# Recognizing a loop tryptophan on isochorismatase

A tryptophan in a surface loop is the landmark of this site on the target, a bacterial isochorismatase. The binder, a 63-residue minibinder, meets it with side chains from two helices.

Target sequence: MTLLKVERARLVIIDFQARLMPVIHDGPRMVANARRLVEAAALLDVPVVMTEQNPVGLGSTVPELSGAGPVVTKMSFDACAEPAFLGALEEDEELIVCGCEAHVCVGQTVLGLLTQWRRVLVVQDAIGSRAPENKEAAIRRMSAHGAEMVTTEMVLFEWLRTAEHPQFRAVSKLIK

Starting binder sequence: NKDRNSPKRQEARVKLRAYKAAGQQFMADVIEEAGGGMTDAEILALDRAIQRVILAIYDELFP

Computed backbone of the complex, before any changes:
């Protein structure tokens, strides 16, 4: 396994929805990290896909992330059950995943992608659950099935590779 | 881009699908040869080993 390749990267944002985030443990931090990822993706030309679970009940994607990419609505917890979700992905992409809840939609979607032998990186400081124990168990389960656990800063610095990158200052400001 | 949908890239995707199909068949063959003797942990370890091979093929086909 090698460092992330920005030219193969796809950012996947799962269910960062307005009526869900208030009950997520440390939710504001999860949103802040997802916003950093979205803004870096825009600066570095990384394509984004987002999902929304039952938006009638859970609301739309939070304003901080609005417009980052196309939105796939779903009623299934596993986004892989949606042809529009899989159709948004190219087979050669490395999938950088953030979202909620870590042990429900994130967990099921990541396990679904791993059964297709995709390279999946889970941004562990940009996933959340209502109960921290569910997030911790989800991380262990996804890792056991082949997901790579990373942090927001790890993703950003691997995409940049060098402090001489033309976007280094712009991306670095996102994490200060 | 044009590079994302080039004939070369589409050929690489076809090869990737073929390697995945071969990996699925290999996994099925190993499980069958074991005659029900593999534990869930052993099956997971086999899946993880094939996954590492498939991910290396990704790197070769899409440098």
């Amino acid at each position: 396994m090698t460092l992330l390749k920005v030219e193969r990267a796809r950012l996947v944002i799962i269910d960062f929805q307005a009526r869900l985030m208030p009950v997520i443990h440390d939710g504001p931090r999860m949103v802040a990290n997802a916003r950093r990822l979205v803004e870096a993706a825009a600066l570095l030309d990384v394509p984004v896909v987002m999902t929304e679970q039952n938006p009638v009940g859970l609301g739309s994607t939070v304003p901080e992330l609005s417009g980052a990419g196309p939105v796939v609505t779903k009623m299934s917890f596993d986004a892989c059950a949606e042809p529009a979700f899989l159709g948004a992905l190219e087979e050669d992409e490395e999938l950088i995943v953030c979202g909620c809840e870590a042990h429900v939609c994130v967990g099921q979607t990541v396990l679904g992608l791993l059964t297709q032998w995709r390279r999946v990186l889970v941004v562990q400081d940009a996933i959340g659950s209502r109960a921290p124990e569910n997030k911790e168990a989800a991380i262990r389960r996804m890792s056991a099935h082949g997901a790579e656990m990373v942090t927001t800063e790890m993703v950003l610095f691997e995409w940049l590779r060098t402090a001489e990158h033309p976007q280094f200052r712009a991306v670095s400001k996102l994490i200060k | 881009n044009k590079d994302r949908n080039s004939p070369k890239r589409q050929e690489a995707r076809v090869k990737l699908r073929a390697y995945k199909a071969a990996g699925q068949q290999f996994m099925a063959d190993v499980i069958e040869e074991a005659g029900g003797g593999m534990t869930d942990a052993e099956i997971l370890a086999l899946d993880r080993a094939i996954q590492r091979v498939i991910l290396a093929i990704y790197d070769e086909l899409f440098p």

The tryptophan is target Trp117. Binder helix 1 also faces an acidic target loop, Glu90 to Glu93, while helix 2 reaches target Met1, Arg119 and Ala144 to Gly146. Each variant makes one substitution in the working design, the best so far. All structures, and all gains, losses and ties in binding, are computed rather than measured.

## 1. Q51H

In this model, Q51H appears to leave the binder better at binding the target. Binder Gln51, in helix 2, rests against target Trp117. Histidine keeps that contact and adds hydrogen bonds to the target backbone at Trp117 and Arg118, which probably fasten the helix to the loop. Q51H enters the working design.

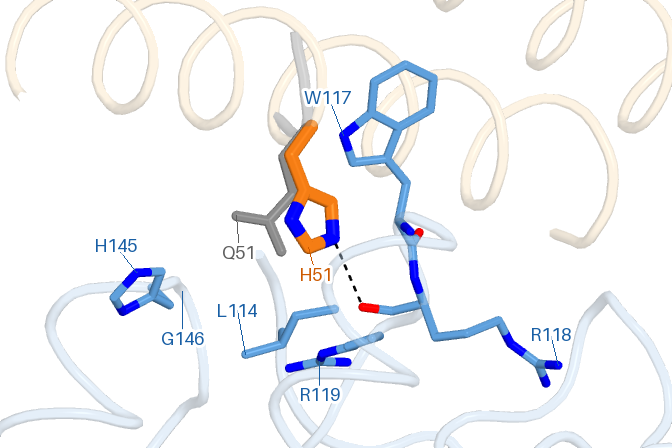
Q51H, with the old side chain in gray, the new one in orange, and target residues including Trp117 and Arg118 in blue. The close-ups each come from a single predicted structure, whose polar contacts are dashed; the description keeps to bonds found in a majority of the models.

## 2. H51R

If H51R were made, binding would probably be severely compromised. Arginine still touches target Trp117 and bonds to the Arg118 backbone, but it trades the Trp117 backbone bond for one to target Gly146. It also lies against Gly146, which binder Arg48 ceases to do. The compact imidazole seems to fit this space better than a long, flexible cation, and His51 stays.

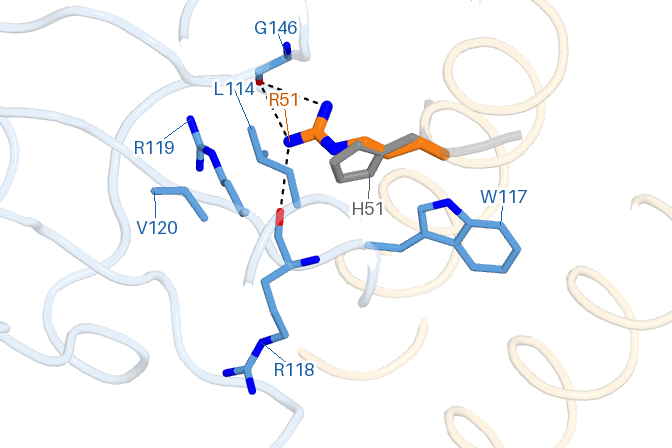
H51R beside target Trp117, Arg118 and Gly146.

## 3. L16R

Introduce L16R and the prediction is a steep decline in binding. Binder Leu16, in helix 1, lies against target Glu91. Arginine adds a hydrogen bond to that residue's backbone and reaches target Asp92. Around it, binder Lys20 gains a salt bridge to Glu91, but binder Arg17 loses its own and Tyr58 loses its bond to the Glu91 backbone. Another long cation may crowd an already basic helix face. Leucine is retained.

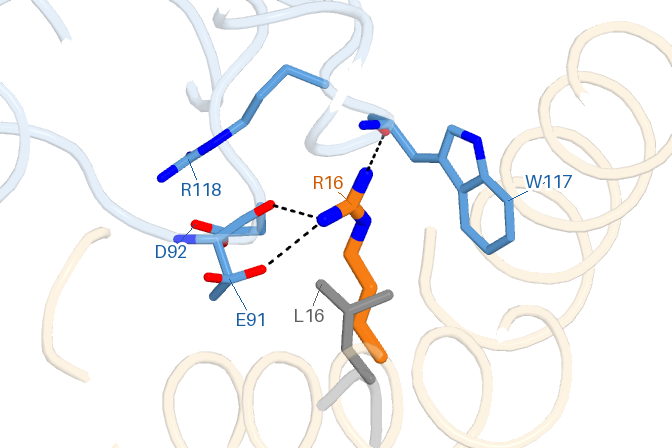
L16R with target Glu91, Asp92, Trp117 and Arg118.

## 4. R4K

The R4K variant should, by prediction, bind about as well as the working design. From the binder's N-terminal loop, Arg4 bonds to the target backbone at Val6, Glu7 and Ala9, touches Pro47 and pairs with Glu93. Lysine preserves only the salt bridge, suggesting that the other contacts bring little net benefit. The substitution is not adopted.

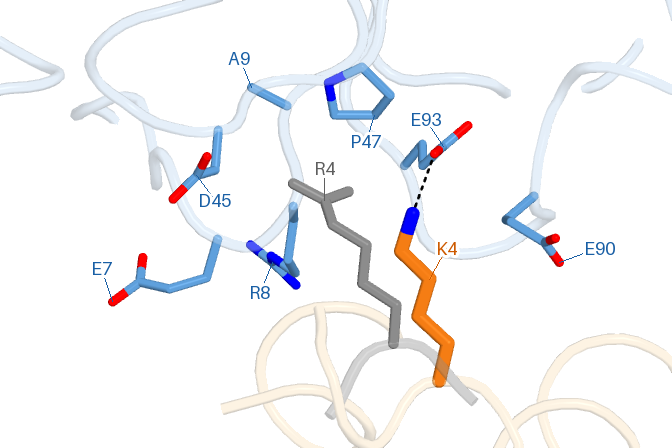
R4K among target Glu7, Ala9, Pro47 and Glu93.

## 5. K20Y

For K20Y, the computed binding verdict is strongly unfavorable. Binder Lys20, in helix 1, lies along target Trp117 and donates a hydrogen bond to the Gln116 backbone. Tyrosine keeps the tryptophan contact and removes a like charge near target Arg118, but forfeits the bond. That polar attachment apparently outweighs any relief from repulsion, and lysine remains.

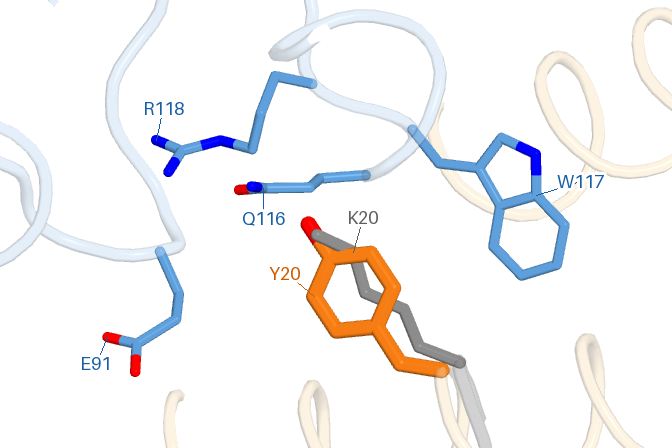
K20Y near target Gln116, Trp117 and Arg118.

## 6. K20W

Modelling suggests that K20W leaves the binder far worse at binding the target. The new indole settles against target Glu91, giving up both the Gln116 backbone bond and the contact with Trp117. An aromatic side chain placed near a target tryptophan need not stack on it. The variant is set aside.

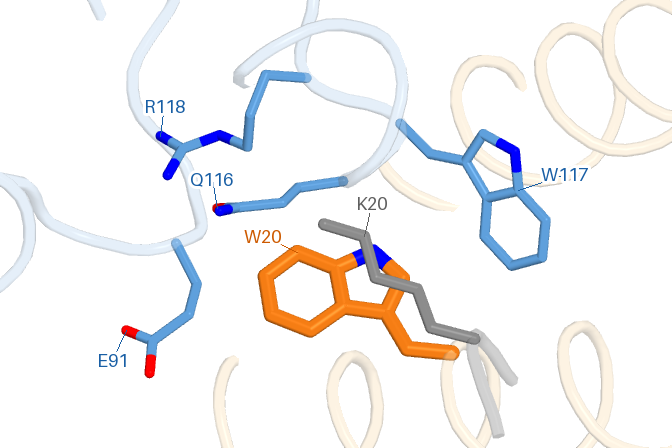
K20W with target Glu91, Gln116 and Trp117.

## 7. L55M

With L55M, predicted binding would be essentially untouched. Binder Leu55, in helix 2, sits against target Met1 and Arg119, and methionine does the same, as suits a flexible nonpolar chain of similar size. Binder Tyr58 shifts its backbone partner from target Glu91 to Asp92, and the backbone of binder Phe62 bonds to target Arg8, with no evident net effect. Leu55 is kept.

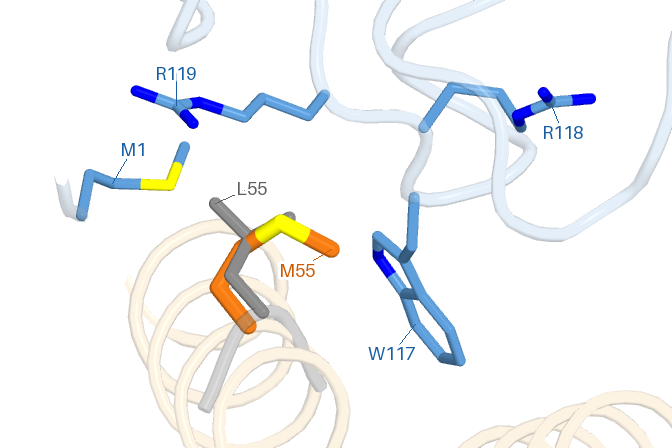
L55M beside target Met1 and Arg119.

## 8. L16N

Introduce L16N and the expected result is a decline in binding. Where leucine leans on target Glu91, the polar asparagine only grazes it. The salt bridge to Glu91 again passes from binder Arg17 to Lys20, and binder Tyr58 loses its backbone bond there. Reduced nonpolar contact with the glutamate is a plausible cause. The working design is unchanged.

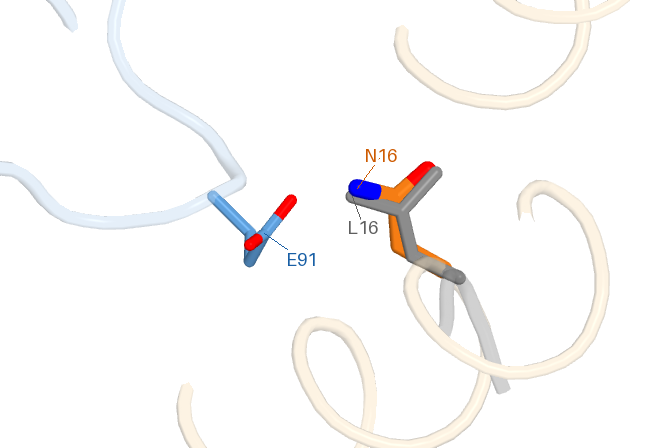
L16N next to target Glu91.

## 9. L55D

The L55D variant is predicted to bind less tightly than the working design. Aspartate still contacts target Met1 and Arg119, and both it and binder Asp59 form salt bridges to the arginine. Stripping water from a carboxylate at a position that suits leucine may cost more than the ion pairs return. The substitution is dropped.

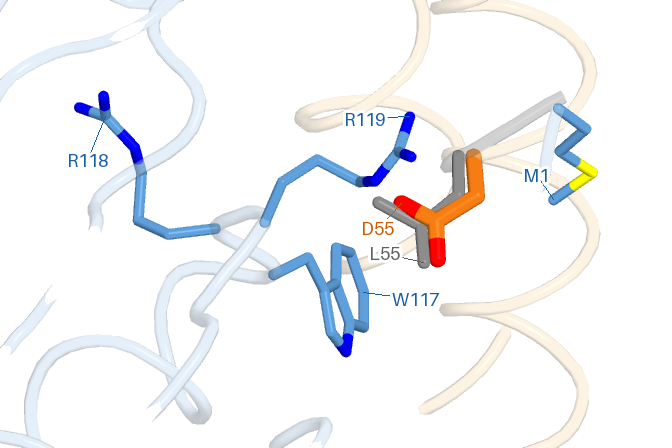
L55D with target Met1 and Arg119.

## 10. R4W

Looking at R4W, the modelled binding verdict is neutral. Tryptophan lies against target Glu90 and Glu93, abandoning the arginine's backbone bonds and salt bridge, while binder Leu16 slips off target Glu91. Even the charge that lysine preserved thus seems dispensable, perhaps because a terminal loop adapts easily. Arg4 stays in place.

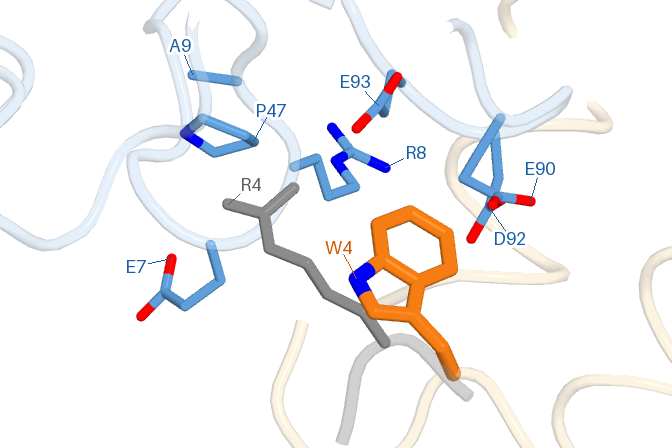
R4W among target Glu7, Pro47, Glu90 and Glu93.

## 11. L16V

In this model, L16V appears to leave the binder no better or worse at binding. Valine maintains the contact with target Glu91, which also gains packing from binder Arg13, a salt bridge from Lys20 and a hydrogen bond from Tyr58. The contrast with asparagine suggests that a smaller side chain is acceptable provided it is nonpolar. The working design keeps leucine.

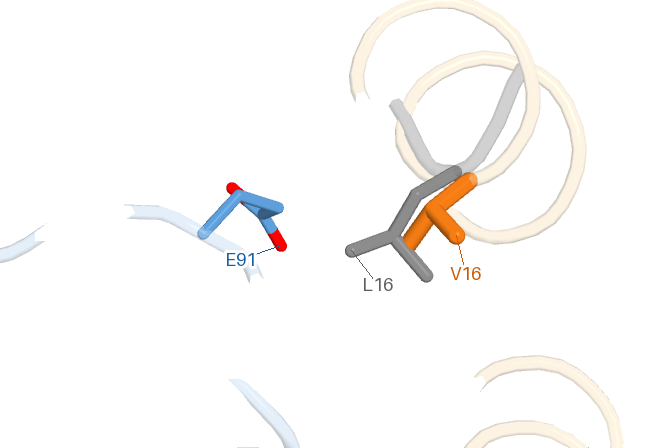
L16V beside target Glu91.

## 12. L55F

If L55F were made, binding would be expected to suffer. Phenylalanine touches the same target residues as leucine, Met1 and Arg119, and binder Arg13 and Lys20 even gain contacts with the acidic loop. The contacts do not explain the loss, although a rigid ring may fit less comfortably than leucine or methionine. It is not carried forward.

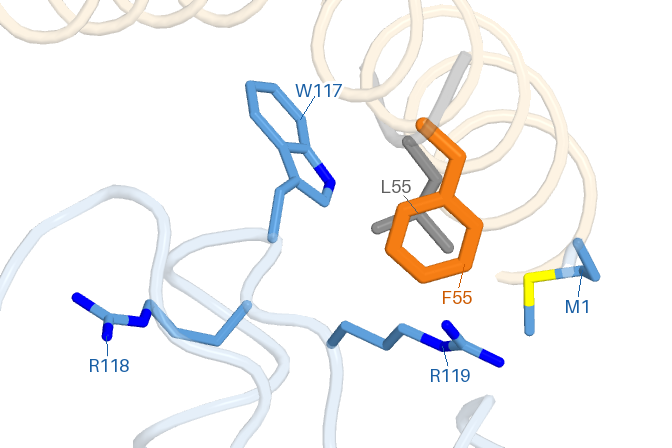
L55F near target Met1 and Arg119.

## 13. F62L

Introduce F62L and the calculation gives no real shift in binding. Near the binder's C-terminus, leucine covers target Arg8 and Asp92 as phenylalanine does, and its backbone bonds to Arg8. Binder Arg9 and Arg13 gain contacts, while Arg17 and Tyr58 lose their polar links to target Glu91. Those same losses are therefore unlikely to explain L16R and L16N by themselves. Phe62 is retained.

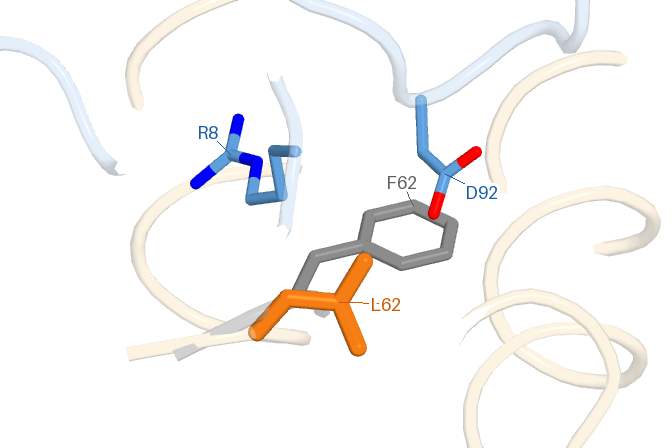
F62L with target Arg8 and Asp92.

## 14. K20Q

The K20Q variant is expected to bind far less tightly than the working design. Glutamine only brushes target Gln116 and Trp117, and binder Tyr58 lets go of the target Glu91 backbone. Since a slim amide fares badly too, bulk alone is an unlikely explanation for the aromatic variants. Every replacement lacks the lysine's charge and its bond to Gln116, and Lys20 stays.

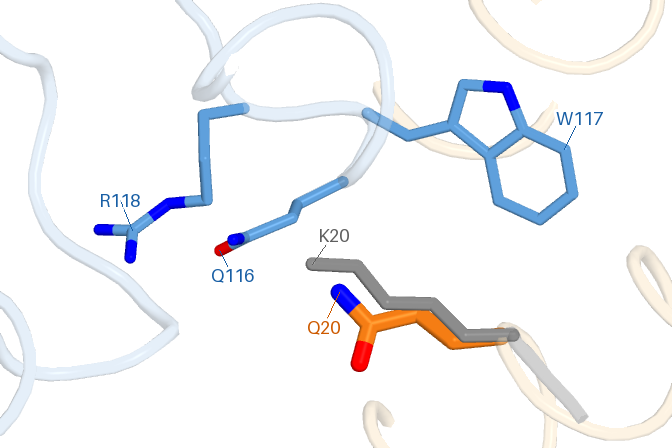
K20Q beside target Gln116, Trp117 and Arg118.

## 15. M27I

For M27I, the predicted binding verdict is favorable. Binder Met27, in helix 1, scarcely reaches target Trp117, whereas isoleucine packs against it. The stiffer, branched side chain probably completes the nonpolar lining around the indole. Binder Arg13 and Leu16 also close on target Asp92, and Lys20 on Glu91, although binder Tyr58 loses its Glu91 backbone bond and Phe62 its packing. M27I joins Q51H in the working design.

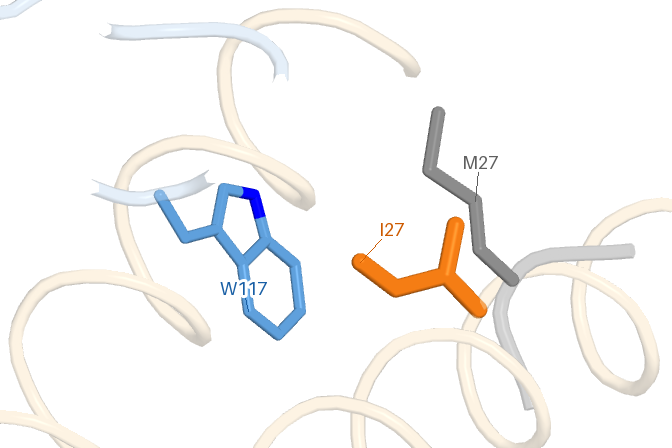
M27I next to target Trp117.

## 16. Y58A

As modelled, Y58A leaves the binder about equally good at binding. Binder Tyr58, in helix 2, now rests on target Asp92 and hydrogen-bonds to it; alanine merely skims target Arg8. Among other shifts, binder His51 gains contact with target Leu114 and Phe62 with Arg8, while binder Lys20 loses a bond to the Trp117 backbone. Either the tyrosine contributes little or the adjustments compensate. The substitution is not taken up.

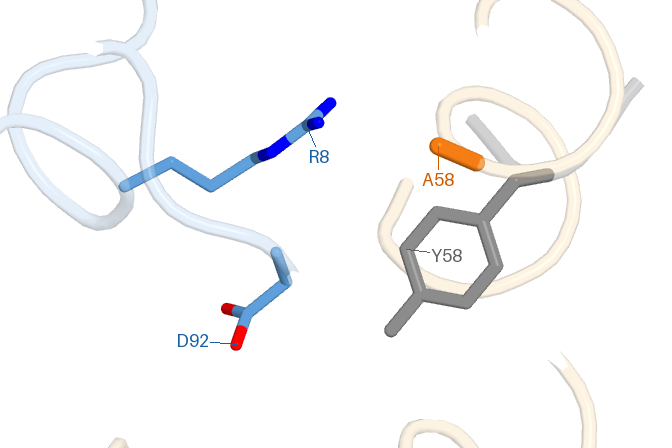
Y58A with target Arg8 and Asp92.

## 17. L16F

If L16F were made, predicted binding would be compromised. The ring contacts target Glu91 and Asp92 just as leucine does, but binder Lys20 loses both its packing and its salt bridge with Glu91. The larger side chain may hold its place at its neighbor's expense, so Leu16 remains.

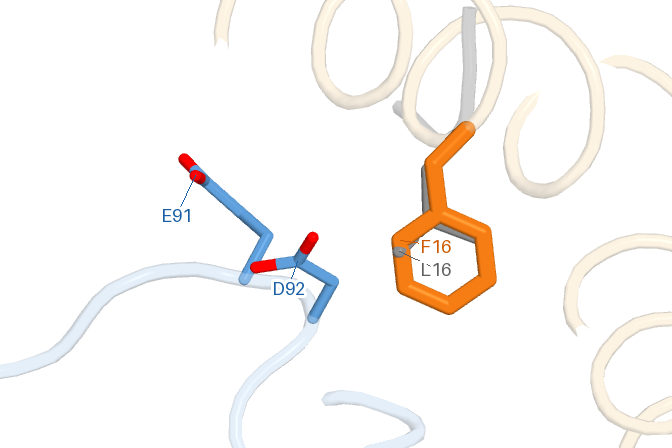
L16F beside target Glu91 and Asp92.

## What the target asks of a binder

The best design overall is Q51H/M27I, which is predicted to bind far better than the start.

Final binder sequence: NKDRNSPKRQEARVKLRAYKAAGQQFIADVIEEAGGGMTDAEILALDRAIHRVILAIYDELFP

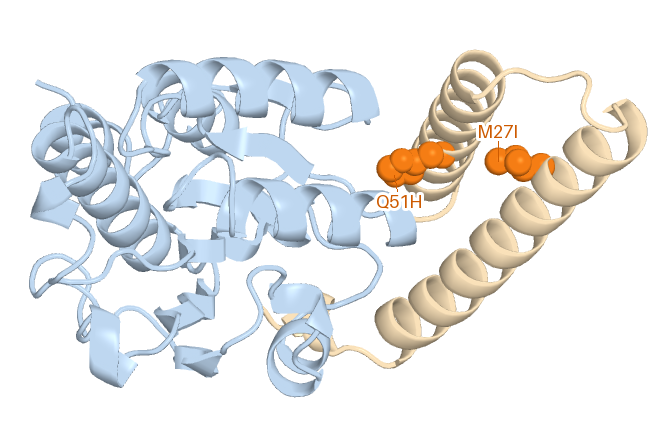
The whole final complex, with the target in pale blue, the binder in pale orange, and the Q51H/M27I side chains as orange spheres.

The predictions favor enclosing target Trp117 while hydrogen-bonding to the backbone around it. On the binder, that means isoleucine at 27 for nonpolar packing, histidine at 51 for the backbone of target Trp117 and Arg118, and lysine at 20 for that of Gln116. Binder Gln24, Asp47, Ile50 and Ile54 complete the enclosure, though no variant tests them.

On the flanks, the predictions favor nonpolar side chains of modest size: leucine or valine at binder position 16, against target Glu91, and leucine or methionine at 55, against target Met1 and Arg119. Binder positions 4, 58 and 62 tolerate the substitutions tried, despite their visible contacts.

They disfavor aromatic rings at binder positions 16, 20 and 55, amides at 16 and 20, and arginine at 51. They also disfavor arginine at 16 and aspartate at 55, where a well-fitted nonpolar side chain does better than a charge complementary to the target's.